An arginine projecting from a helix, with lysines nearby and a run of hydrophobic strand residues alongside, marked the site on archaeal ribonuclease P protein component 4 where a nanobody was modelled.

Target sequence: MQRDSNRKIALERIELLFELAKKSENKLSDRYVYLARKISMRYNLKFPKSLKQRFCHHCYIYFKPERVTVRISTKNKAVEYTCSECDKVTRYGYQRKKNNT

Starting nanobody: EVQLVESGGGVVQPGGSLRLSCAASGFTVSDYNMEWVRQAPGKGPEWVSSILADIGIKLYADSVKGRFTISRDNSKNTLYLQMNSLRPEDTALYYCARGSGDFFAGLGGDYKYSSQGTLVTVSS

Predicted complex (target, then binder):
Amino acid sequence: MQRDSNRKIALERIELLFELAKKSENKLSDRYVYLARKISMRYNLKFPKSLKQRFCHHCYIYFKPERVTVRISTKNKAVEYTCSECDKVTRYGYQRKKNNT
Amino acid sequence: EVQLVESGGGVVQPGGSLRLSCAASGFTVSDYNMEWVRQAPGKGPEWVSSILADIGIKLYADSVKGRFTISRDNSKNTLYLQMNSLRPEDTALYYCARGSGDFFAGLGGDYKYSSQGTLVTVSS
């Protein structure tokens, strides 16, 4: 119960850091991602998927439109994020109806 | 509370243009992945375009690339689809959709938050 309250506060702080990151220049935005990752590790939190998609999971830069290419891969059934800084790709499978509906 | 109301459909000649609007209430359009979906008569839903939450990167189905442009206006809380060089194959009921949390809507097959649709007819 106390642990759940601390995790909620930590998640709120992570969300605030991402709000600051989107308003900041690249260097500071990347620093906010670093701080958010430290909080997530300290409290053993998983990022919501919406926040995971806002930074590179290879070099940890914050994604702004000029720093990432996003495309649909029908072959991989995924949305692919290609980081312009490190050229690595992160894939997110898009949700599909299961065979059992 | 979440509502999506679309407008701007109609009848247009091949090669013509239309602009669809989708007014949102109960949420801020820039906070969610927003999408356009179309359904041609007798066919299943087809994802058309998405604009990503916050970052605003635009994605298009191959069938509409270079002809359609998705956009949003945060001051009006409204999503748009500019459709140029229309073809008879573009005839469909067009509706807008909001993603659920961190998921895509029509691209992912999730229609929980969608509008009722506006008919676009491209007469040949």

All structures and outcomes were computed rather than measured, with the effect of each change inferred from the predicted interface. Numbering runs sequentially along each chain and follows no antibody scheme. Every change was made in the binder, on the best design at the time, called the parent sequence.

## Variant 1: positions 54, 103 and 104

D54->S replaced a CDR2 aspartate that formed salt bridges with target K22 and R54, while F103->G and F104->L removed rings resting on target Q95 and V79, respectively. Carrying these changes, the binder was predicted to be greatly impaired in binding. No reliable pose emerged, and the loss could not be divided among the changes.

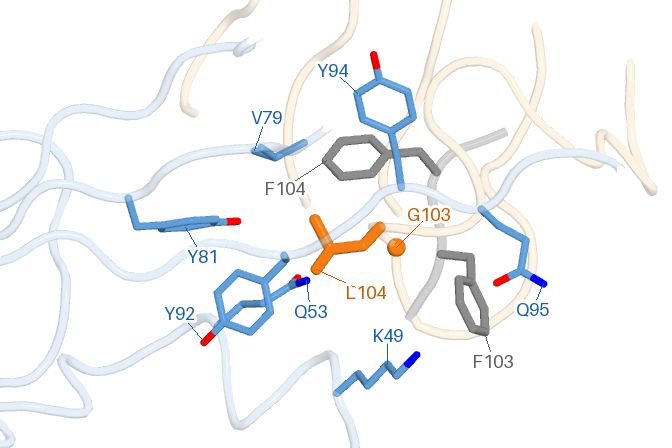
F104->L and F103->G laid onto the parent pose near target V79, Y94 and Q95, with old side chains gray, new ones orange and target residues blue. In every panel, a dashed line is a polar contact in that particular model; a bond that most other predictions lack is treated as absent in the text.

## Variant 2: tyrosine at 54

D54->Y exchanged the same salt-bridging aspartate for an aromatic residue. Following this change, the modelled complex was more stable, and the variant became the parent sequence. Y54 lay against target K22 and R54, probably because a ring suits both the hydrocarbon stems and the cationic tips of these side chains. The pose also shifted, bringing binder F103 onto target V79 and Y81 and taking binder L107 off target I72.

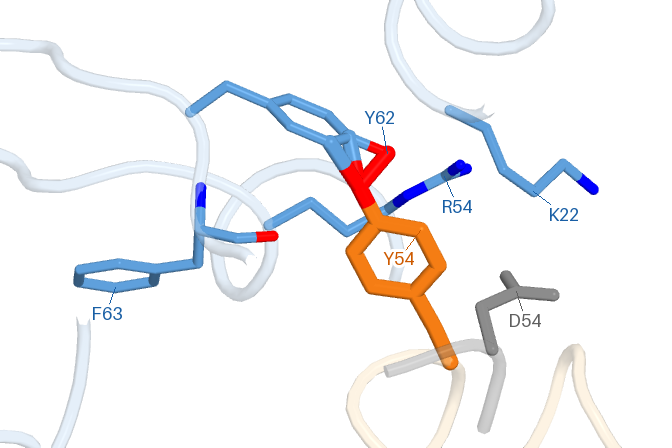
D54->Y beside target K22, R54, Y62 and F63.

## Variant 3: positions 54, 58 and 101

Y54->D took the ring off target K22 and R54, K58->L altered a CDR2 residue with no regular partner, and G101->D replaced a glycine that grazed target K49 and Q53. The combination was expected to be highly detrimental to binding. The binder could not be placed with confidence, leaving the share of each change unknown.

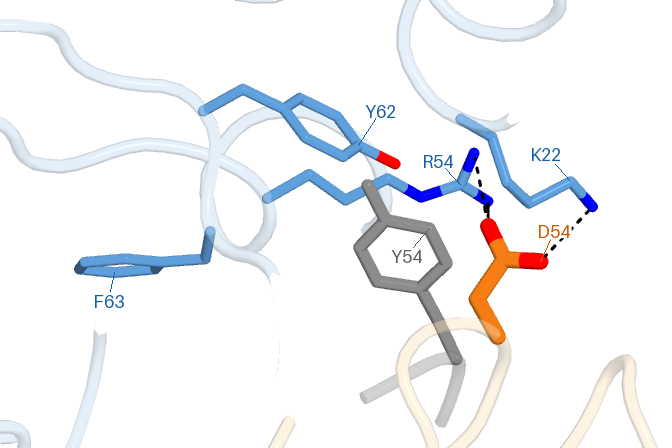
Y54->D beside target K22, R54, Y62 and F63.

## Variant 4: glutamate at 101

G101->E alone put an acid where glycine had skimmed target K49 and Q53. In the prediction, it left the binder holding the target far less tightly. E101 only brushed that lysine and formed no salt bridge, so the charge apparently gained little there.

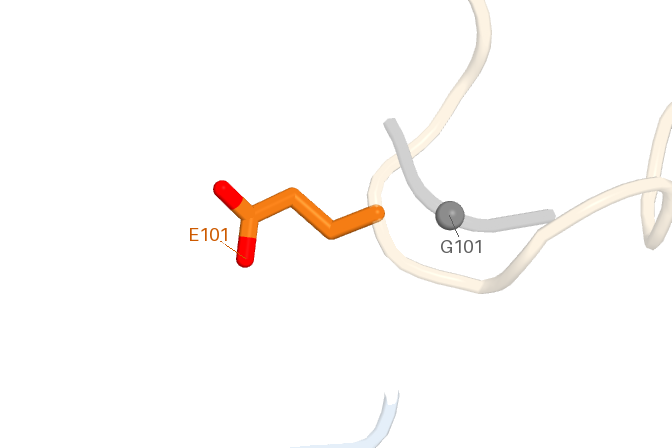
G101->E, with the parent binder laid onto the new pose and no target residue close enough to draw.

## Variant 5: phenylalanine at 101

G101->F placed a ring at the same lightly engaged position. Carrying it, the binder was improved in predicted binding, and the change was kept. F101 packed against target K49, S50 and Q53 and made a backbone hydrogen bond to Q53. The ring probably covered a stretch of helix surface that glycine had left open.

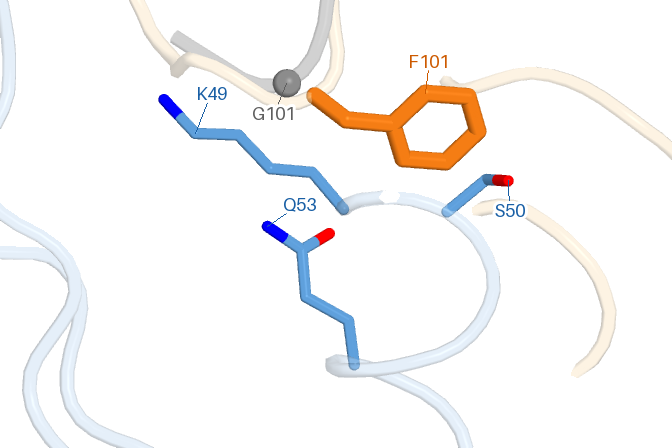
G101->F beside target K49, S50 and Q53.

## Variant 6: positions 54, 58 and 101

Y54->S removed the ring on target K22 and R54, F101->E removed the one on target K49, S50 and Q53, and K58->P replaced a lysine without steady contacts. Following these changes, the computed complex was much less stable. S54 kept only target R54, E101 merely grazed target K49, and binder I55 lost target P65. Reduced packing was a plausible cause, although no change was isolated.

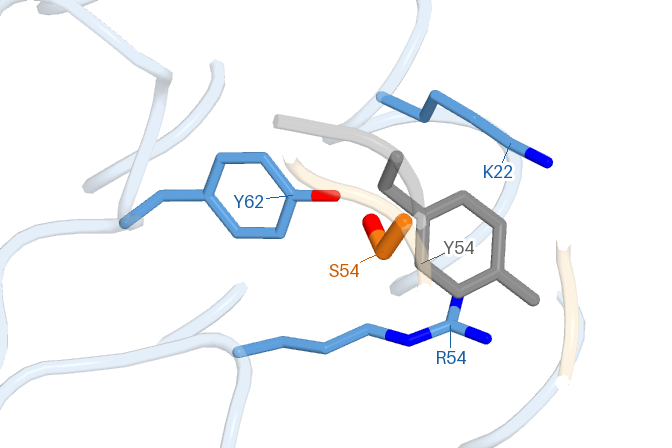
Y54->S beside target K22, R54 and Y62.

## Variant 7: alanine at 54

Y54->A cut the side chain lying on target K22 and R54 back to a methyl group. This was predicted to be severely detrimental to binding. No dependable pose remained, suggesting that a small nonpolar group could not stand in for the ring.

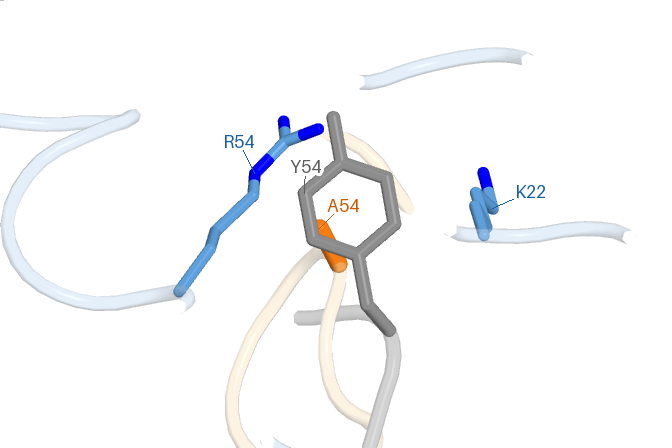
Y54->A beside target K22 and R54.

## Variant 8: positions 52, 54 and 105

L52->Y enlarged a CDR2 residue on target V70, Y54->E put an acid in place of the ring on target K22 and R54, and A105->Q lengthened a residue grazing target Q95. Together they were expected to leave the binder far more loosely bound. The modelled placement was too uncertain to show why.

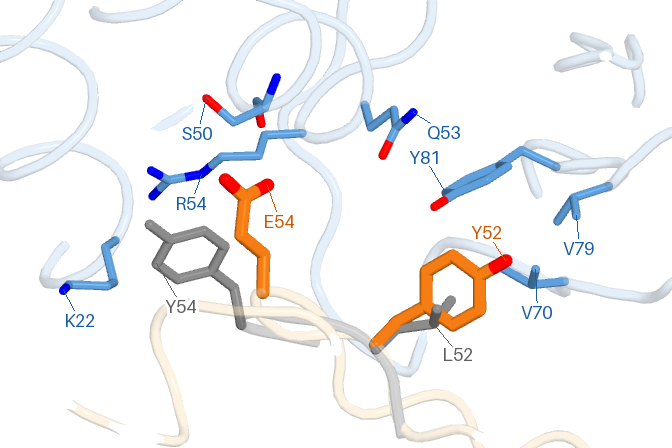
L52->Y and Y54->E laid onto the parent pose near target K22, R54, V70 and Y81.

## Variant 9: positions 55, 103 and 105

I55->E charged a CDR2 residue packed against target F63, K64 and P65. With it, F103->W enlarged the ring on target Q53, V79 and Y92, and A105->T altered the alanine near target Q95. Carrying all three, the binder was heavily impaired in computed binding. No trustworthy pose resulted, so a buried charge at 55 or crowding at 103 remained conjecture.

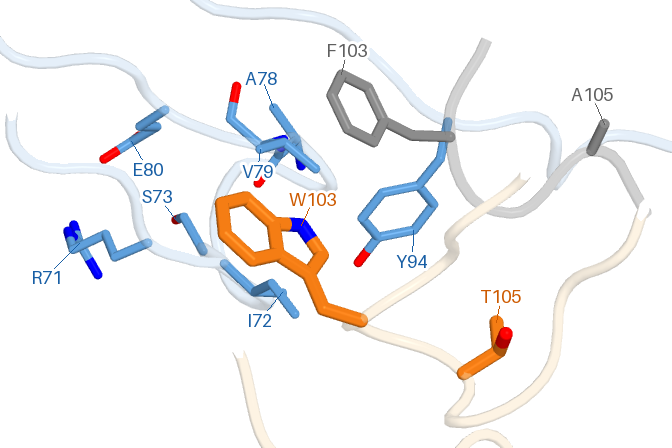
F103->W and A105->T laid onto the parent pose near target I72, V79 and Y94.

## Variant 10: positions 31, 58 and 110

D31->E lengthened a CDR1 acid that just reached target K22, while K58->P and D110->Q replaced residues without lasting target contacts. Following these changes, the predicted complex was more stable, and all three entered the parent sequence. The contacts did not explain the gain: P58 and Q110 found no steady partners, and E31 sat near the like charge of target E19.

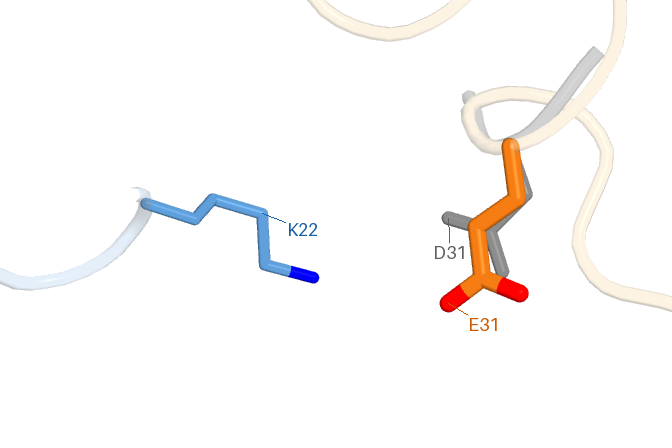
D31->E beside target K22.

## Variant 11: positions 54, 101 and 104

Y54->S and F101->E stripped the rings from the target patches around R54 and Q53, and F104->L replaced the ring on target V79 and Y94. The set was predicted to be very harmful to binding. Without a reliable pose, the effect of leucine could not be separated from the loss of the other two rings.

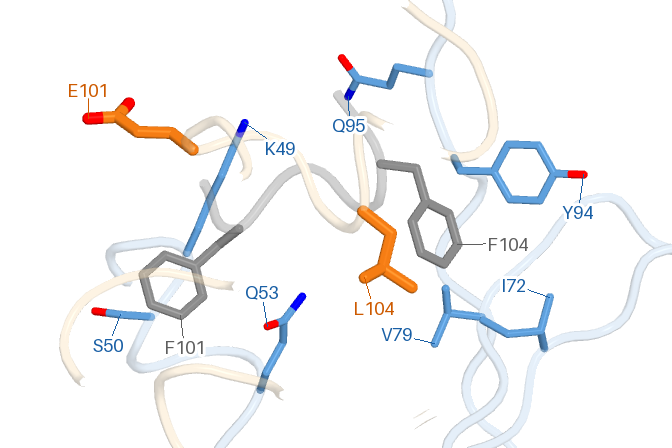
F104->L and F101->E near target K49, Q53, V79 and Y94.

## Variant 12: serine at 54

Y54->S, now alone, replaced the tyrosine on target K22 and R54. By prediction, it left the binder attached much less tightly. The pose was unresolved, but a hydroxyl without the ring appeared insufficient, and this change could have accounted for much of the loss in variant 11.

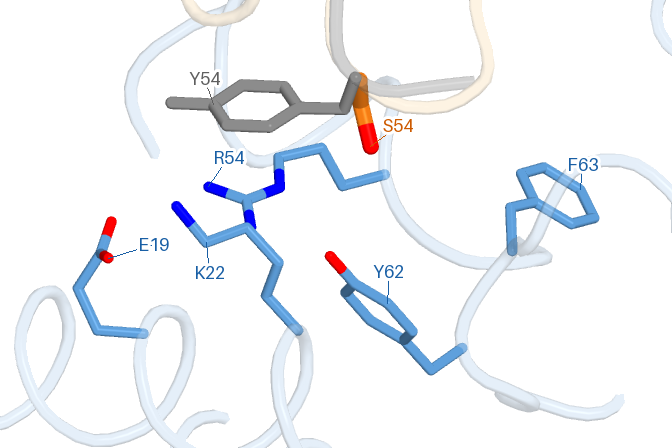
Y54->S laid onto the parent pose near target E19, K22 and R54.

## Variant 13: glutamine at 54

Y54->Q offered target K22 and R54 a long, flexible polar side chain instead of the ring. Carrying it, the binder was sharply impaired in modelled binding. It had no well-defined placement, which suggested that reach and hydrogen-bonding ability did not replace a broad aromatic face.

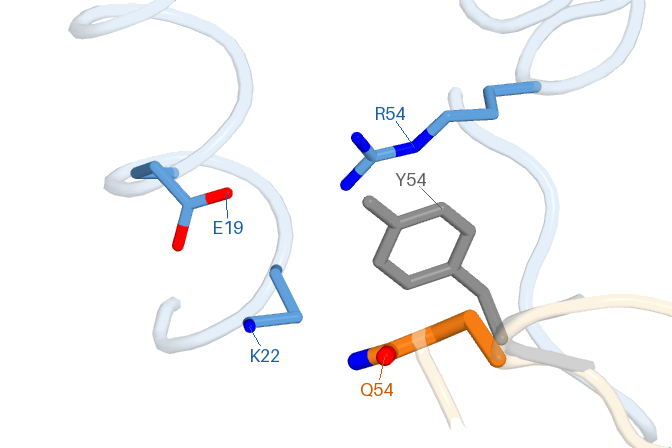
Y54->Q laid onto the parent pose near target E19, K22 and R54.

## Variant 14: glutamine at 102

D102->Q neutralized an aspartate that lay against target K49 and formed a salt bridge with it. Following this change, the complex was computed to be far less stable. No credible pose was found, and the missing charge pair was the likeliest reason. An acid thus seemed to suit position 102, although glutamate had fared poorly next door at 101.

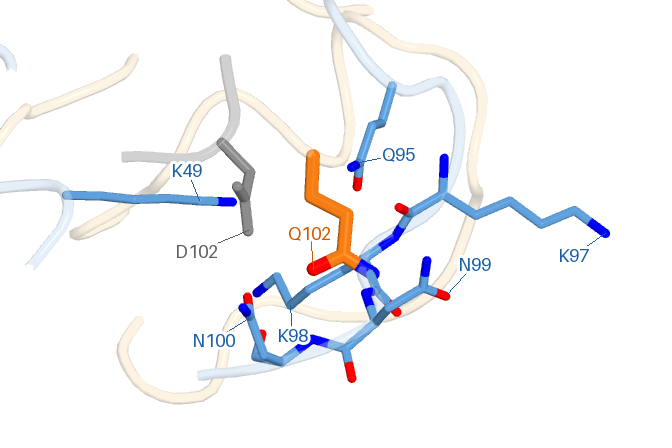
D102->Q laid onto the parent pose near target K49, Q95 and K97.

## Variant 15: positions 52, 54 and 101

L52->I reshaped the residue on target V70, Y54->W enlarged the ring on target K22 and R54, and F101->S removed the ring on target K49, S50 and Q53. The combination was expected to be strongly detrimental to binding. I52 still met target V70, but W54 packed only against target R54, and binder E31 no longer lay near target E19. S101 kept the backbone hydrogen bond to target Q53 without the packing. Lost surface contact at 54, 101 or both may have been responsible.

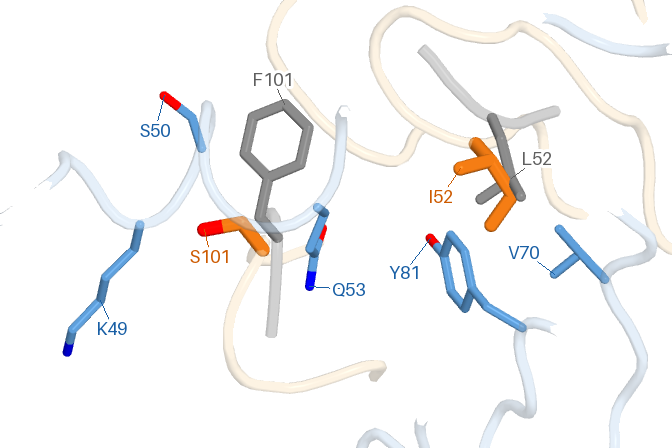
F101->S and L52->I near target K49, S50, Q53 and V70.

## Variant 16: aspartate at 105

A105->D put an acid where alanine lightly touched target Q95, R96 and K97. It was predicted to leave the binder holding the target about as tightly, and it was not kept. D105 gained a salt bridge with target R96, but on this loop the pairing may only have repaid the cost of displacing water.

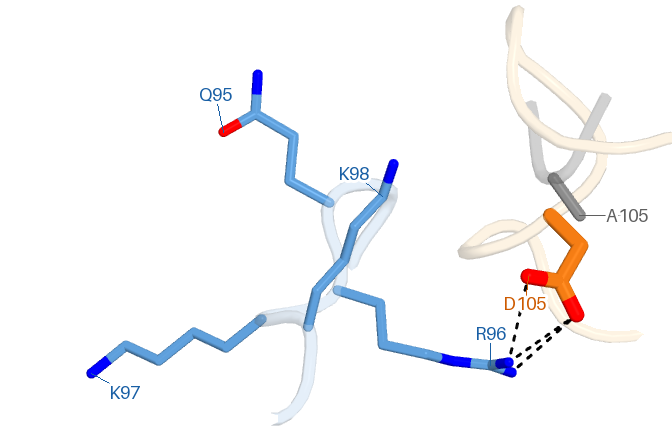
A105->D beside target Q95, R96, K97 and K98.

## Variant 17: positions 57, 103 and 112

I57->V shortened a CDR2 residue on target V68 and V70, and F103->G removed a ring set among target Q53, V79, Y81, Y92 and Y94. K112->D reversed a charge with no steady target partner. Carrying these changes, the binder was impaired in predicted binding. V57 retained only target V70 and G103 grazed target Q95, while binder F101 lost its hydrogen bond and binder F104 lost target Y94. Thinner hydrophobic packing probably contributed, though no single change could be blamed.

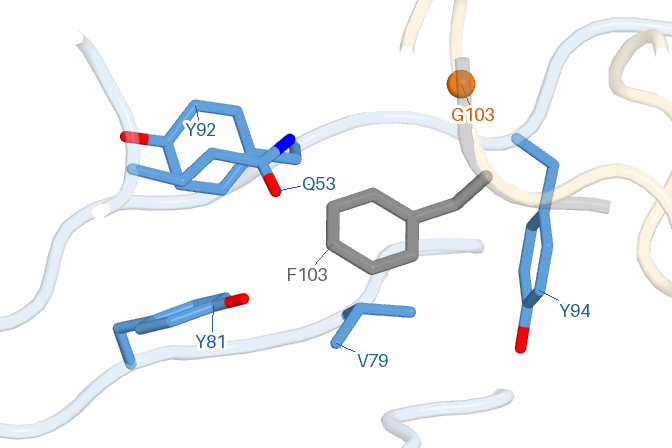
F103->G among target Q53, V79, Y81, Y92 and Y94.

## Variant 18: proline at 111

Y111->P replaced a tyrosine that made no persistent contact with the target. Following this change, the modelled complex was much less stable. The pose shifted, with binder F103 losing target Q53 and Y92 and binder F104 losing target Y94. Removing the tyrosine or constraining the backbone may have distorted the loop that presented those rings.

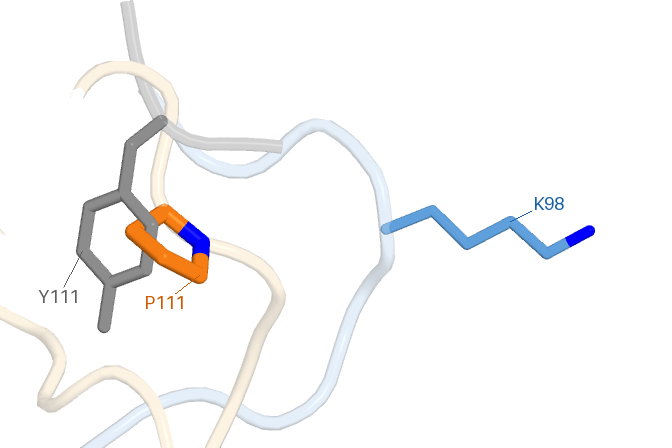
Y111->P, with target K98 drawn.

## Variant 19: threonine at 101

F101->T substituted a small branched side chain for the ring on target K49, S50 and Q53. The change was predicted to be detrimental to binding. T101 scarcely reached target K49 and lacked the backbone hydrogen bond, consistent with a need for a large nonpolar surface there.

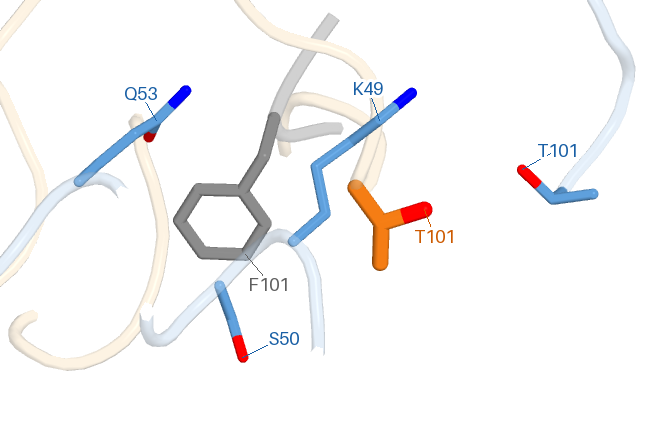
Binder F101->T near target K49, S50 and Q53.

## The final design and the site

The best design overall was variant 10, which carried D31->E, D54->Y, K58->P, G101->F and D110->Q. It was predicted to bind far better than the starting nanobody, and its interface was modelled with confidence.

Final sequence: EVQLVESGGGVVQPGGSLRLSCAASGFTVSEYNMEWVRQAPGKGPEWVSSILAYIGIPLYADSVKGRFTISRDNSKNTLYLQMNSLRPEDTALYYCARGSFDFFAGLGGQYKYSSQGTLVTVSS

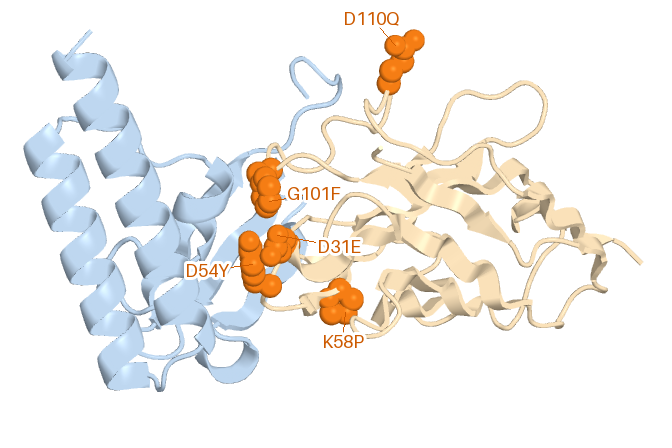
The whole final complex, with the target pale blue, the binder pale orange and side chains that differ from the start as orange spheres.

The predictions favored aromatic rings against the basic and polar residues of the target helices: tyrosine at binder position 54 on target K22 and R54, and phenylalanine at 101 on target K49, S50 and Q53. They also favored aspartate at 102, paired with target K49. Binder F103 and F104 covered the target surface around V79 and Y94, while binder W47, L52, I55, I57 and L59 laid hydrophobic side chains along target F63, K64, V68, V70 and I72. None of these last binder residues was changed alone, so their exact requirements remained less certain.

The predictions disfavored small or flexible polar residues at 54 and 101, loss of the acid at 102, and proline at 111. A positive charge on the target was not reason enough to add an acid, which did harm at 101 and brought no gain at 105. Overall, the modelled site preferred broad packing, with a charge pair at K49 beside it.